The surface that this nanobody covered was made mostly of helices, with a neighbouring loop and strand, and it mixed charged side chains with hydrophobic ones. It belonged to an ArnR1-like winged helix-turn-helix domain-containing protein from Aeropyrum.

Target sequence: MARELENCMHVLRVVSILDGERMETIVNAAPAFGIGRGDINDCLGLLAASGLIRLCKGRVRITWSGREKLQRLLEGKLAPKGNSSRSST

Starting nanobody: QVQLVESGGGLVQAGGSLRLSCAASGFTSRIADTAWYRQAPGKEREWVAAILGFDSDTKYADSVKGRFTISRDNAKNTVYLQMNSLKPEDTAVYYCYVSTRDRYWGQGTQVTVSA

A model of the two together, with the target as the first chain:
């Protein structure tokens, strides 16, 4: 359950970049983002059921809740690492 | 408030190169996903390339892969699109797009590739 949603956060990020694009466009772009076509379809369904995206008239849009969740995830990736302590690399 | 300013467009012959810039203010580009889109006359806007925040992973549409390179200079808060081996089909207005808590678009810069 948590792993399934976690695996779909990458897809949510793609939707945020391709916000408002046709479903076909997003599915066709999936390989460029390292996502299998089957995996992206499963994730779009889960994300829609979770209220993080909306499917409307053949287009896929990220919701306000989806942007908020994505932003919290990205902020978490930056905060725990302590960027100044790793500046030598 | 977020501002995006594109520059670097122009007229170039096929086979030539251009570098587009997207200078951002009001957010740190290191944490924002940035993409380039383009829109040719009579066509829908299409995604071209993206550079992901934090990891700096780069992604490309099939039509530009191997010819275009997206990059970021965090010190200048600027994202670049290096366009090589340009074709007339690359003629379009190029838009910078940033996805954060909301979505932001630049005003666009014209690229014209003559045969």
């Amino acid at each position: 359950m948590a792993r399934e949603l976690e695996n779909c956060m990458h897809v949510l990020r793609v939707v945020s970049i391709l916000d408002g694009e046709r479903m076909e466009t997003i599915v066709n772009a999936a390989p460029a983002f390292g996502i299998g076509r089957g995996d992206i379809n499963d994730c779009l369904g889960l994300l829609a059921a979770s209220g993080l995206i909306r499917l409307c008239k053949g287009r896929v849009r990220i919701t306000w809740s989806g942007r908020e969740k994505l932003q919290r995830l990205l902020e978490g990736k930056l905060a725990p690492k302590g960027n100044s302590s790793r500046s030598s690399t | 408030q977020v501002q995006l300013v594109e520059s670097g467009g122009g007229l170039v012959q096929a086979g030539g190169s251009l570098r587009l810039s997207c200078a951002a203010s009001g957010f740190t580009s290191r944490i924002a996903d940035t993409a380039w889109y383009r829109q040719a006359p009579g066509k829908e806007r299409e995604w071209v390339a993206a550079i992901l925040g934090f990891d700096s992973d780069t992604k490309y549409a099939d039509s530009v892969k191997g010819r275009f390179t997206i990059s970021r200079d965090n010190a200048k808060n600027t994202v670049y699109l290096q366009m090589n081996s340009l074709k007339p089909e690359d003629t379009a207005v190029y838009y910078c797009y940033v996805s954060t808590r909301d979505r932001y678009w630049g005003q666009g810069t014209q690229v014209t590739v003559s045969a």

No experiment supported the structures or outcomes described here, all of which were computed predictions. Residues were numbered sequentially along each chain, without an antibody numbering scheme. Every swap was made in the nanobody, and each round was compared with the parent sequence, the best design up to that point.

Round 1 combined I31->L in CDR1, D55->E in CDR2 and R103->K in CDR3. I31 had rested on target L78, D55 had no steady partner, and R103 had paired with target D19 close to the like charges of R61 and R67. The modelled interaction got stronger, and all three swaps were kept. L31 made no lasting contact, but E55 formed a salt bridge with target R13, and K103 held D19 while escaping R67. Better charge matching was a plausible cause, though no swap was tested alone.

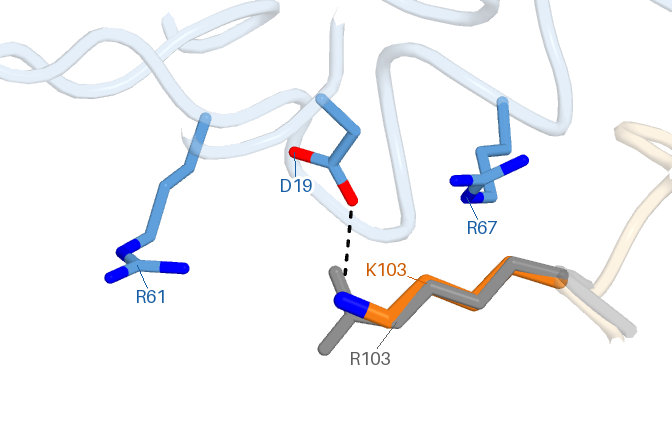
R103->K near target D19, R61 and R67, with the old side chain in gray, the new one in orange and target residues in blue. These views use one predicted model apiece and draw its polar contacts as dashes; the text goes by what most predictions agree on, which may be fewer bonds.

Round 2 made R101->G in CDR3, where the arginine had formed salt bridges with target E68 and E75 and lain against Q71. The variant was predicted to bind more weakly. Glycine only grazed target R67, probably leaving this polar helix face without a side chain long enough to reach it.

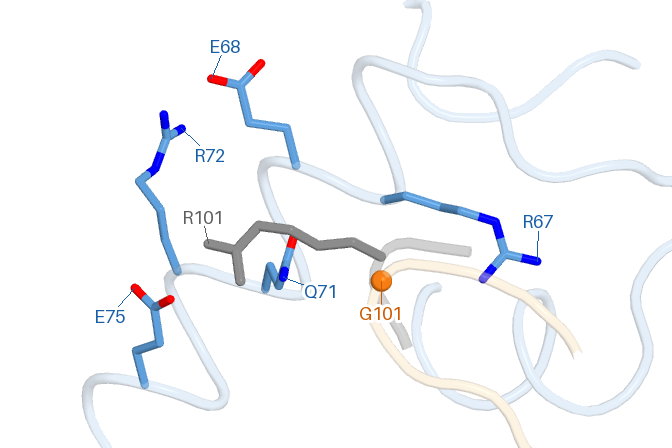
R101->G beside target E68, Q71 and E75.

In round 3, D33->S replaced a CDR1 aspartate that paired with target R13 and touched I17. A large predicted loss followed, and the complex could no longer be placed reliably. Serine can hydrogen-bond but has no charge, which suggested that the ion pair helped to anchor the nanobody.

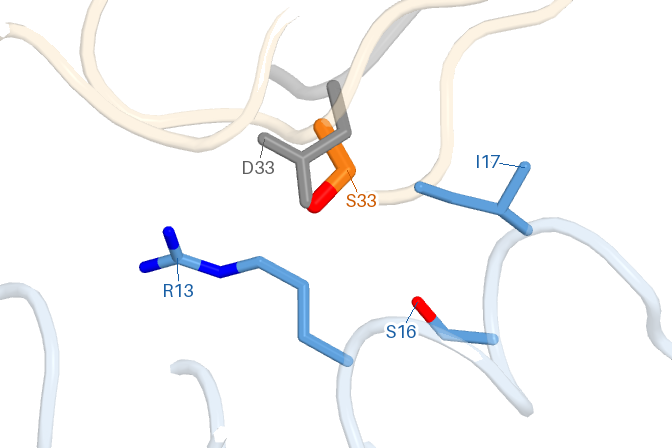
D33->S beside target R13, S16 and I17.

Round 4 altered CDR2 with G53->F, F54->M and E55->R. G53 had brushed target R13, F54 had leaned on L78, and E55 had paired with R13. This design scored below the parent sequence. F53 met target R13 and L74, and M54 met K77, but R55 found no partner and framework W47 lost target A29. The added packing may not have repaid the broken salt bridge.

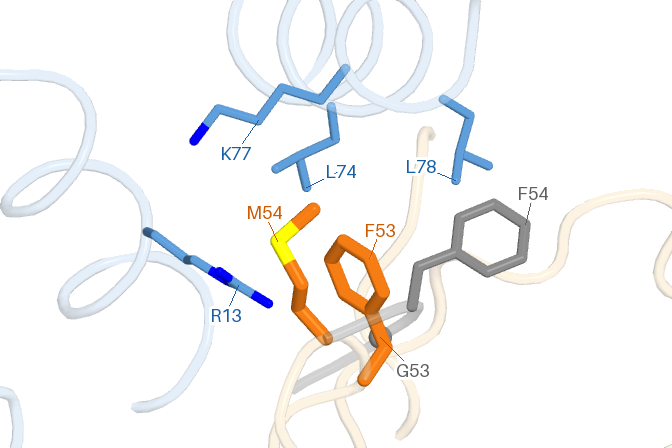
G53->F and F54->M among target R13, L74, K77 and L78.

Round 5 tried S99->N in CDR3, whose serine hydrogen-bonded to target R67 and the backbone of S16. The modelled interaction got weaker. Asparagine kept both bonds and pressed against S16, but binder T100 lost its backbone bond to R67, and binder K103 now lay near that arginine's like charge. The longer amide apparently disturbed the loop around it.

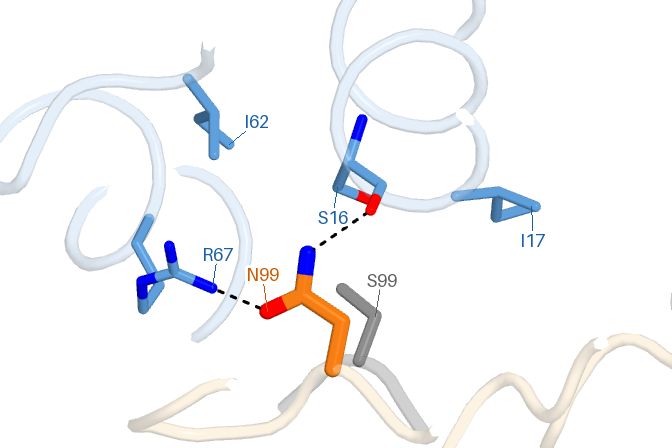
S99->N near target S16, I17 and R67.

Round 6 brought together G53->D, Y97->E and R101->Y. G53 had skimmed target R13, and R101 had engaged E68, Q71 and E75. Y97, in CDR3, had covered target I17 and hydrogen-bonded to R67 and the S16 backbone. The design was predicted to bind far worse and yielded no trustworthy pose. With several contacts altered at once, the cause could not be assigned.

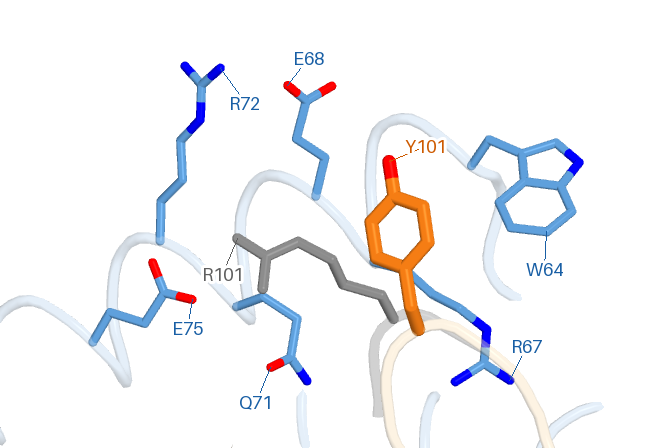
R101->Y near target W64, E68, Q71 and E75.

Round 7 made S99->T, changing the serine that bonded to target R67 and the S16 backbone. The result was a predicted gain, and T99 entered the parent sequence. Threonine hydrogen-bonded to S16 and R67 and also nestled against S16 and I17, although binder R101 let go of Q71 and E75. Unlike asparagine, it retained a hydroxyl on a short side chain, and its extra methyl probably improved the packing.

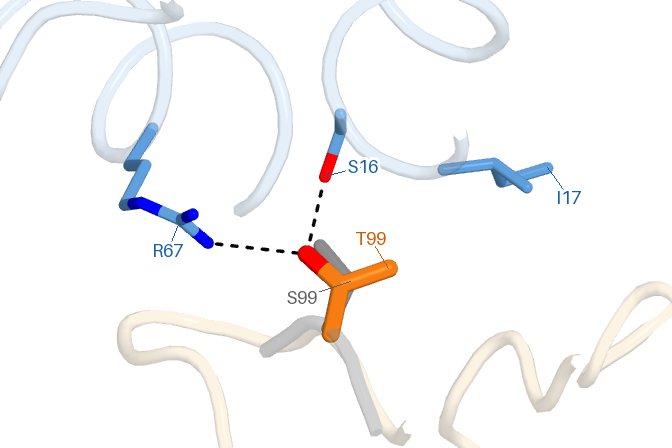
S99->T beside target S16, I17 and R67.

Round 8 combined F54->L, Y97->E and R101->K. F54 had lain against target K77 and L78, Y97 had covered I17 and bonded to the S16 backbone, and R101 had only skirted R67, E68 and Q71. The variant scored far below the parent sequence. L54 kept its partners, binder L31 gained L74 and E75, and K101 remained peripheral. E97, however, hardly reached I17, and binder T99 lost its side-chain bonds and its hold on I17. Putting a carboxylate in place of the ring was the likeliest culprit.

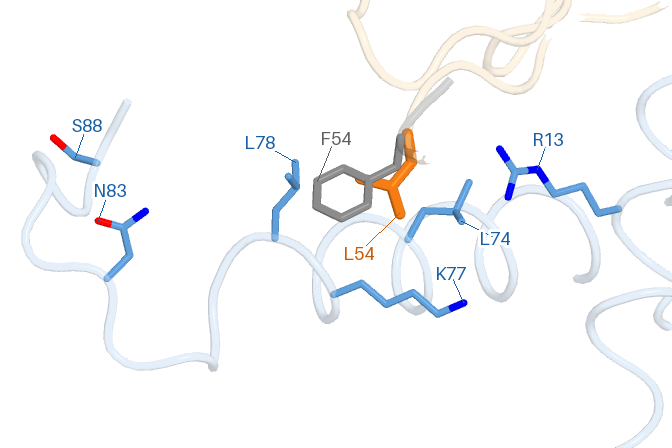
F54->L near target L74, K77 and L78.

In round 9, E55->I replaced the glutamate paired with target R13. The design was predicted to bind worse. Isoleucine merely brushed target T89. Binder G53 gained a backbone bond to R13, F54 reached L74 and R101 regained Q71, but these seemingly did not make up for the missing salt bridge.

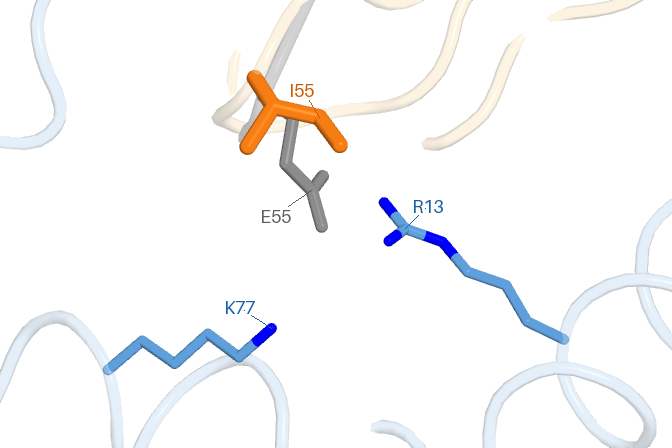
E55->I near target R13 and K77.

Round 10 paired F54->Q with T100->K in CDR3. F54 had touched target K77 and L78, while T100 had bonded to R67 through its backbone. Predicted binding was about the same, so the parent sequence stayed. Q54 had no steady partner, whereas K100 kept the backbone bond and reached target Q71. Either the effects cancelled or neither mattered much.

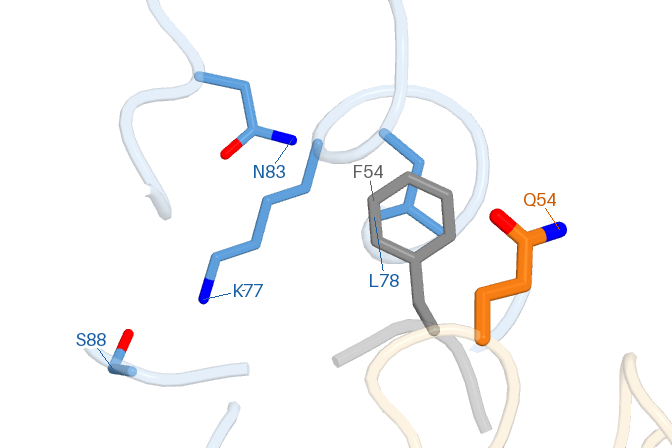
F54->Q near target K77 and L78.

Round 11 introduced A50->S, E55->D and K59->Y in CDR2. A50 had lightly touched target I17, E55 had paired with R13, and K59 had rested on F33. The modelled interaction got much weaker. Yet S50 still grazed I17, D55 kept the salt bridge, and Y59 met target H10 as well as F33. The contacts did not explain so large a drop.

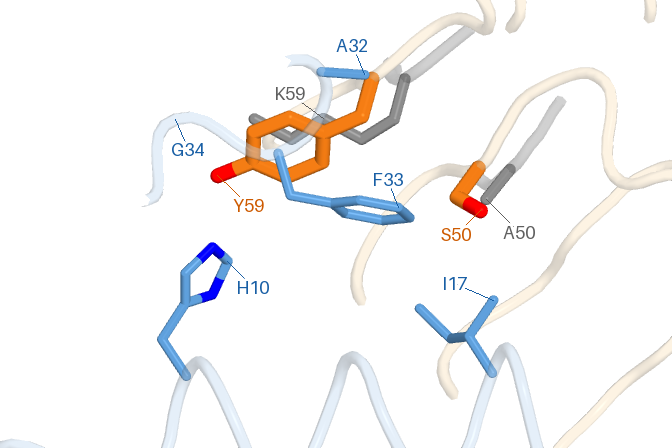
K59->Y and A50->S near target H10, I17 and F33.

Round 12 made Y97->S and K103->L. The tyrosine had engaged target I17 and the S16 backbone, and the lysine had paired with D19 near R61. This variant was predicted to bind far more weakly. S97 made no stable contact, L103 could not form the salt bridge, and binder T99 and T100 lost hydrogen bonds to the target. As in round 8, a design lacking Y97 had loosened at position 99, hinting that the ring supported its neighbours.

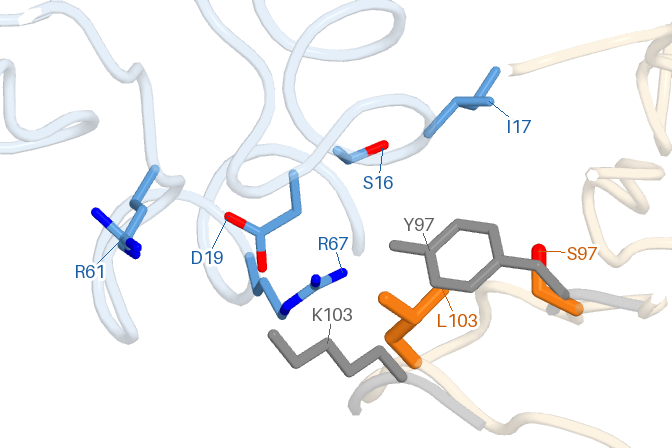
K103->L and Y97->S near target S16, I17, D19 and R67.

Round 13 tested D33->L, at the aspartate that touched target I17 and paired with R13. It brought a large predicted loss, with no dependable pose. Leucine is close to aspartate in shape, so its failure, together with that of serine, pointed to the negative charge as the essential feature.

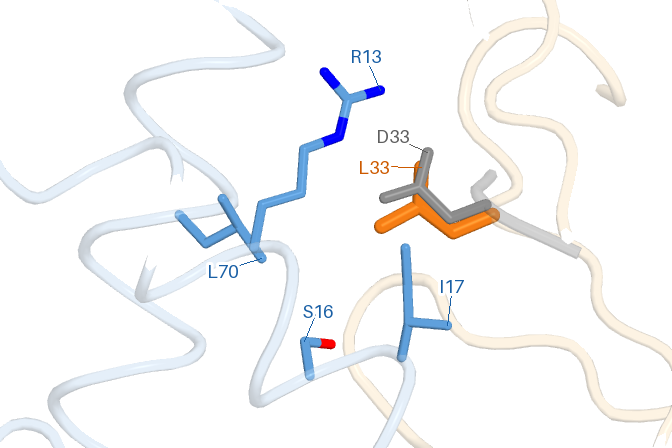
D33->L near target R13, S16 and I17, with the variant laid onto the earlier design's pose.

Round 14 made F54->L alone, where the ring had lain against target K77 and L78. The design was predicted to bind more tightly and became the parent sequence. Leucine kept both contacts, and binder L31 gained target L74 and E75. The smaller side chain may have let the two leucines settle together on the helix. In round 8, the accompanying swaps had evidently masked this benefit.

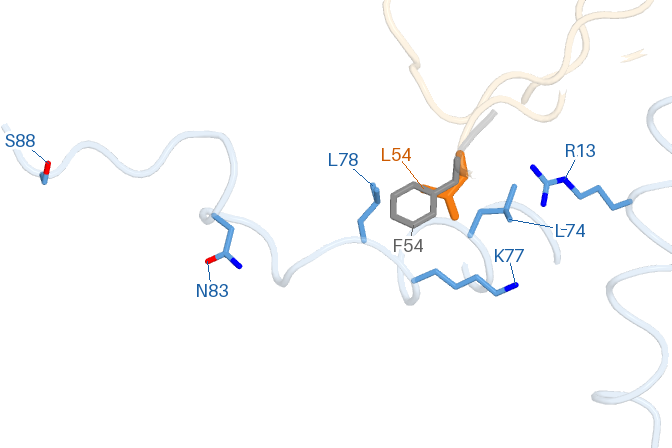
F54->L beside target L74, K77 and L78.

Round 15 introduced L31->Y and L54->Y. L31 had touched target L74, E75 and L78, and L54 had touched K77 and L78. The variant scored level with the parent sequence and was not kept. Y31 lost steady contact, while Y54 spread over target L74, L78 and A79, and binder R101 regained E75. One ring seemed to cover much of what both leucines had.

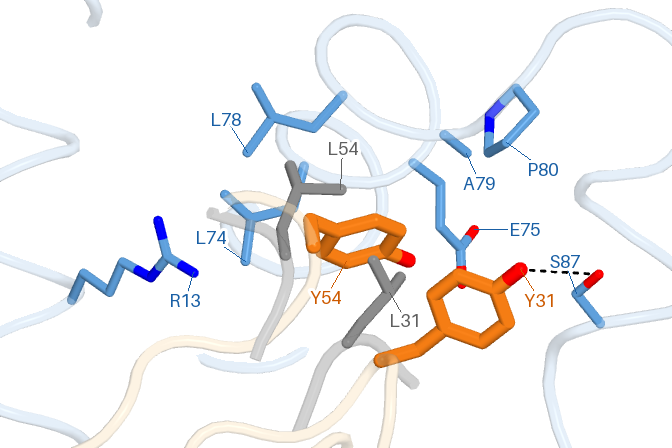
L54->Y and L31->Y near target L74, E75, L78 and A79.

Round 16 combined L31->A, K59->V and R101->Y. L31 had sat on target L74, E75 and L78, K59 on F33, and R101 on Q71 while pairing with E68. Predicted binding was far worse, and the pose shifted. A31 now met target K77 and L78, V59 met A29 and F33, and Y101 met W64 and Q71. Binder W47 came off A32 and F33, and L54 off L78. The new contacts probably could not replace this packing, though no single swap could be blamed.

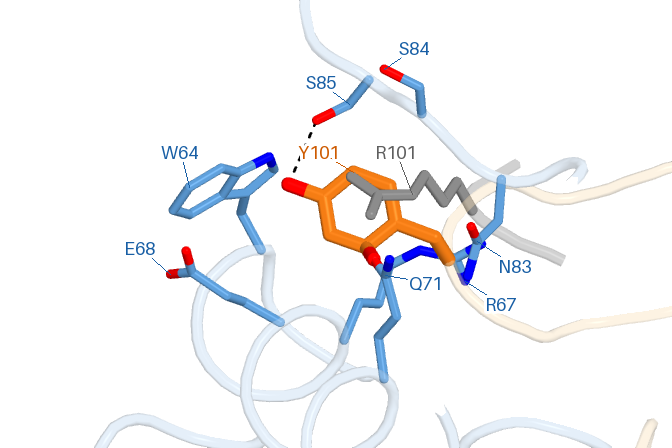
R101->Y near target W64, E68 and Q71.

Round 17 made S56->G in CDR2 and T100->G. S56 had no steady partner, and T100 had bonded to target R67 through its backbone. The modelled interaction got stronger, and both glycines were carried forward. G56 remained out of contact and G100 kept the bond, so the contacts offered no explanation. Glycine's backbone freedom may have eased one or both loops.

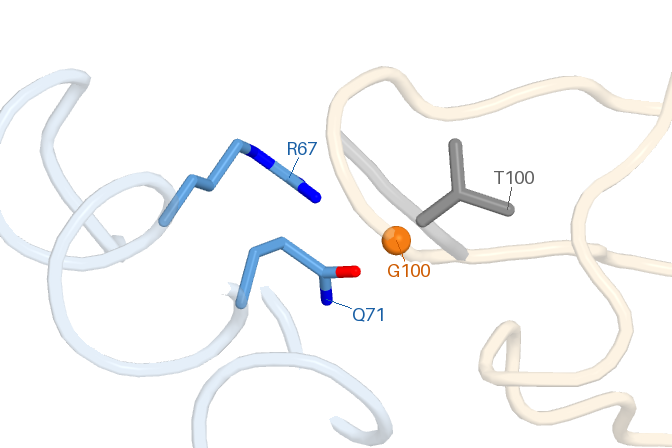
T100->G beside target R67 and Q71.

Round 18 applied D33->L to this new parent sequence, in which the aspartate still engaged target R13 and I17. The design scored far below it. The nanobody moved, placing L33 against target V14 and F33 and pulling binder L31 off L74, E75 and L78. Leucine found hydrophobic partners, but apparently could not hold the original orientation without the ion pair.

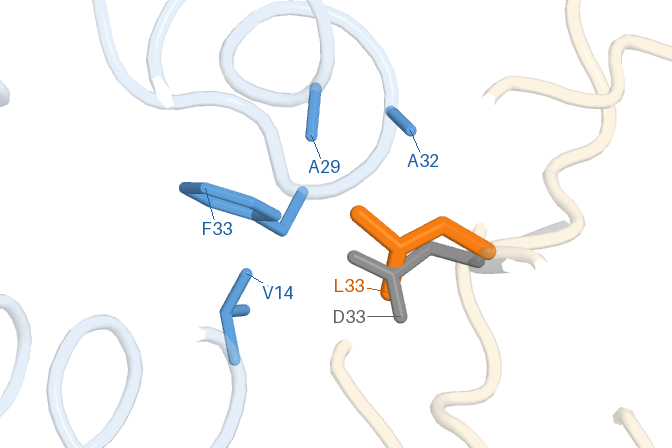
D33->L near target V14, A29, A32 and F33, with the old binder laid onto the new pose.

Round 19 tried R101->Q, where arginine paired with target E68 and lay along Q71. Predicted binding was essentially unchanged, and arginine stayed. Glutamine made only glancing contact with target W64, R67, E68 and Q71. Since glycine had been costly in round 2, a sizeable polar side chain seemed to matter here more than the charge.

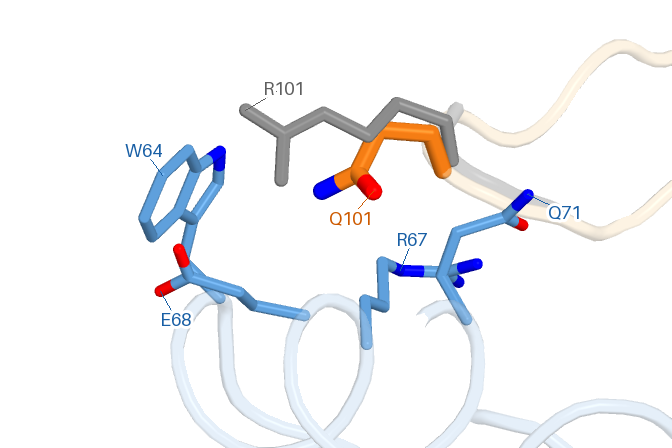
R101->Q near target W64, R67, E68 and Q71.

The best design overall came from round 17. It carried I31->L, F54->L, D55->E, S56->G, S99->T, T100->G and R103->K, had a confidently modelled interface, and was predicted to bind far better than the starting nanobody.

Final nanobody: QVQLVESGGGLVQAGGSLRLSCAASGFTSRLADTAWYRQAPGKEREWVAAILGLEGDTKYADSVKGRFTISRDNAKNTVYLQMNSLKPEDTAVYYCYVTGRDKYWGQGTQVTVSA

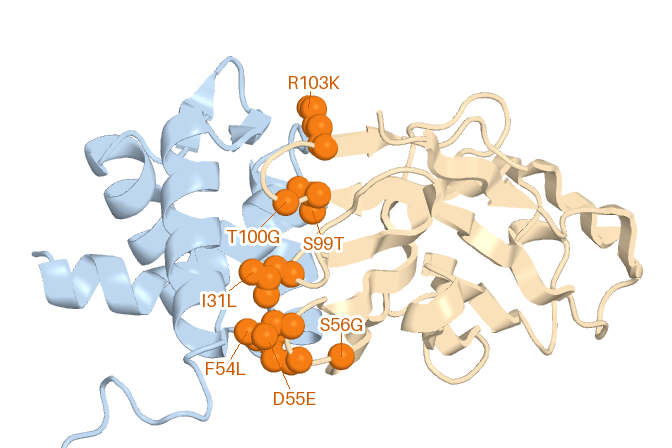
The whole final complex, with the target in pale blue, the binder in pale orange and the side chains that differ from the start as orange spheres.

The predictions favored a binder that met target R13 with acidic side chains, above all D33 and secondarily E55. At target S16, I17 and R67 they favored the ring of Y97, the small hydroxyl-bearing T99 and a backbone bond from position 100, where glycine sufficed. Leucines at binder positions 31 and 54 suited the helix from target L74 to L78, K103 complemented D19, and position 101 accepted arginine or glutamine. Framework Y37, E44 and W47, which met the I17 backbone, R59 and the patch around F33 respectively, were never varied. The swaps to avoid were neutral residues at 33, isoleucine at 55, asparagine at 99 and glycine at 101. Replacing Y97 or K59 also looked risky, though that evidence came only from combined swaps.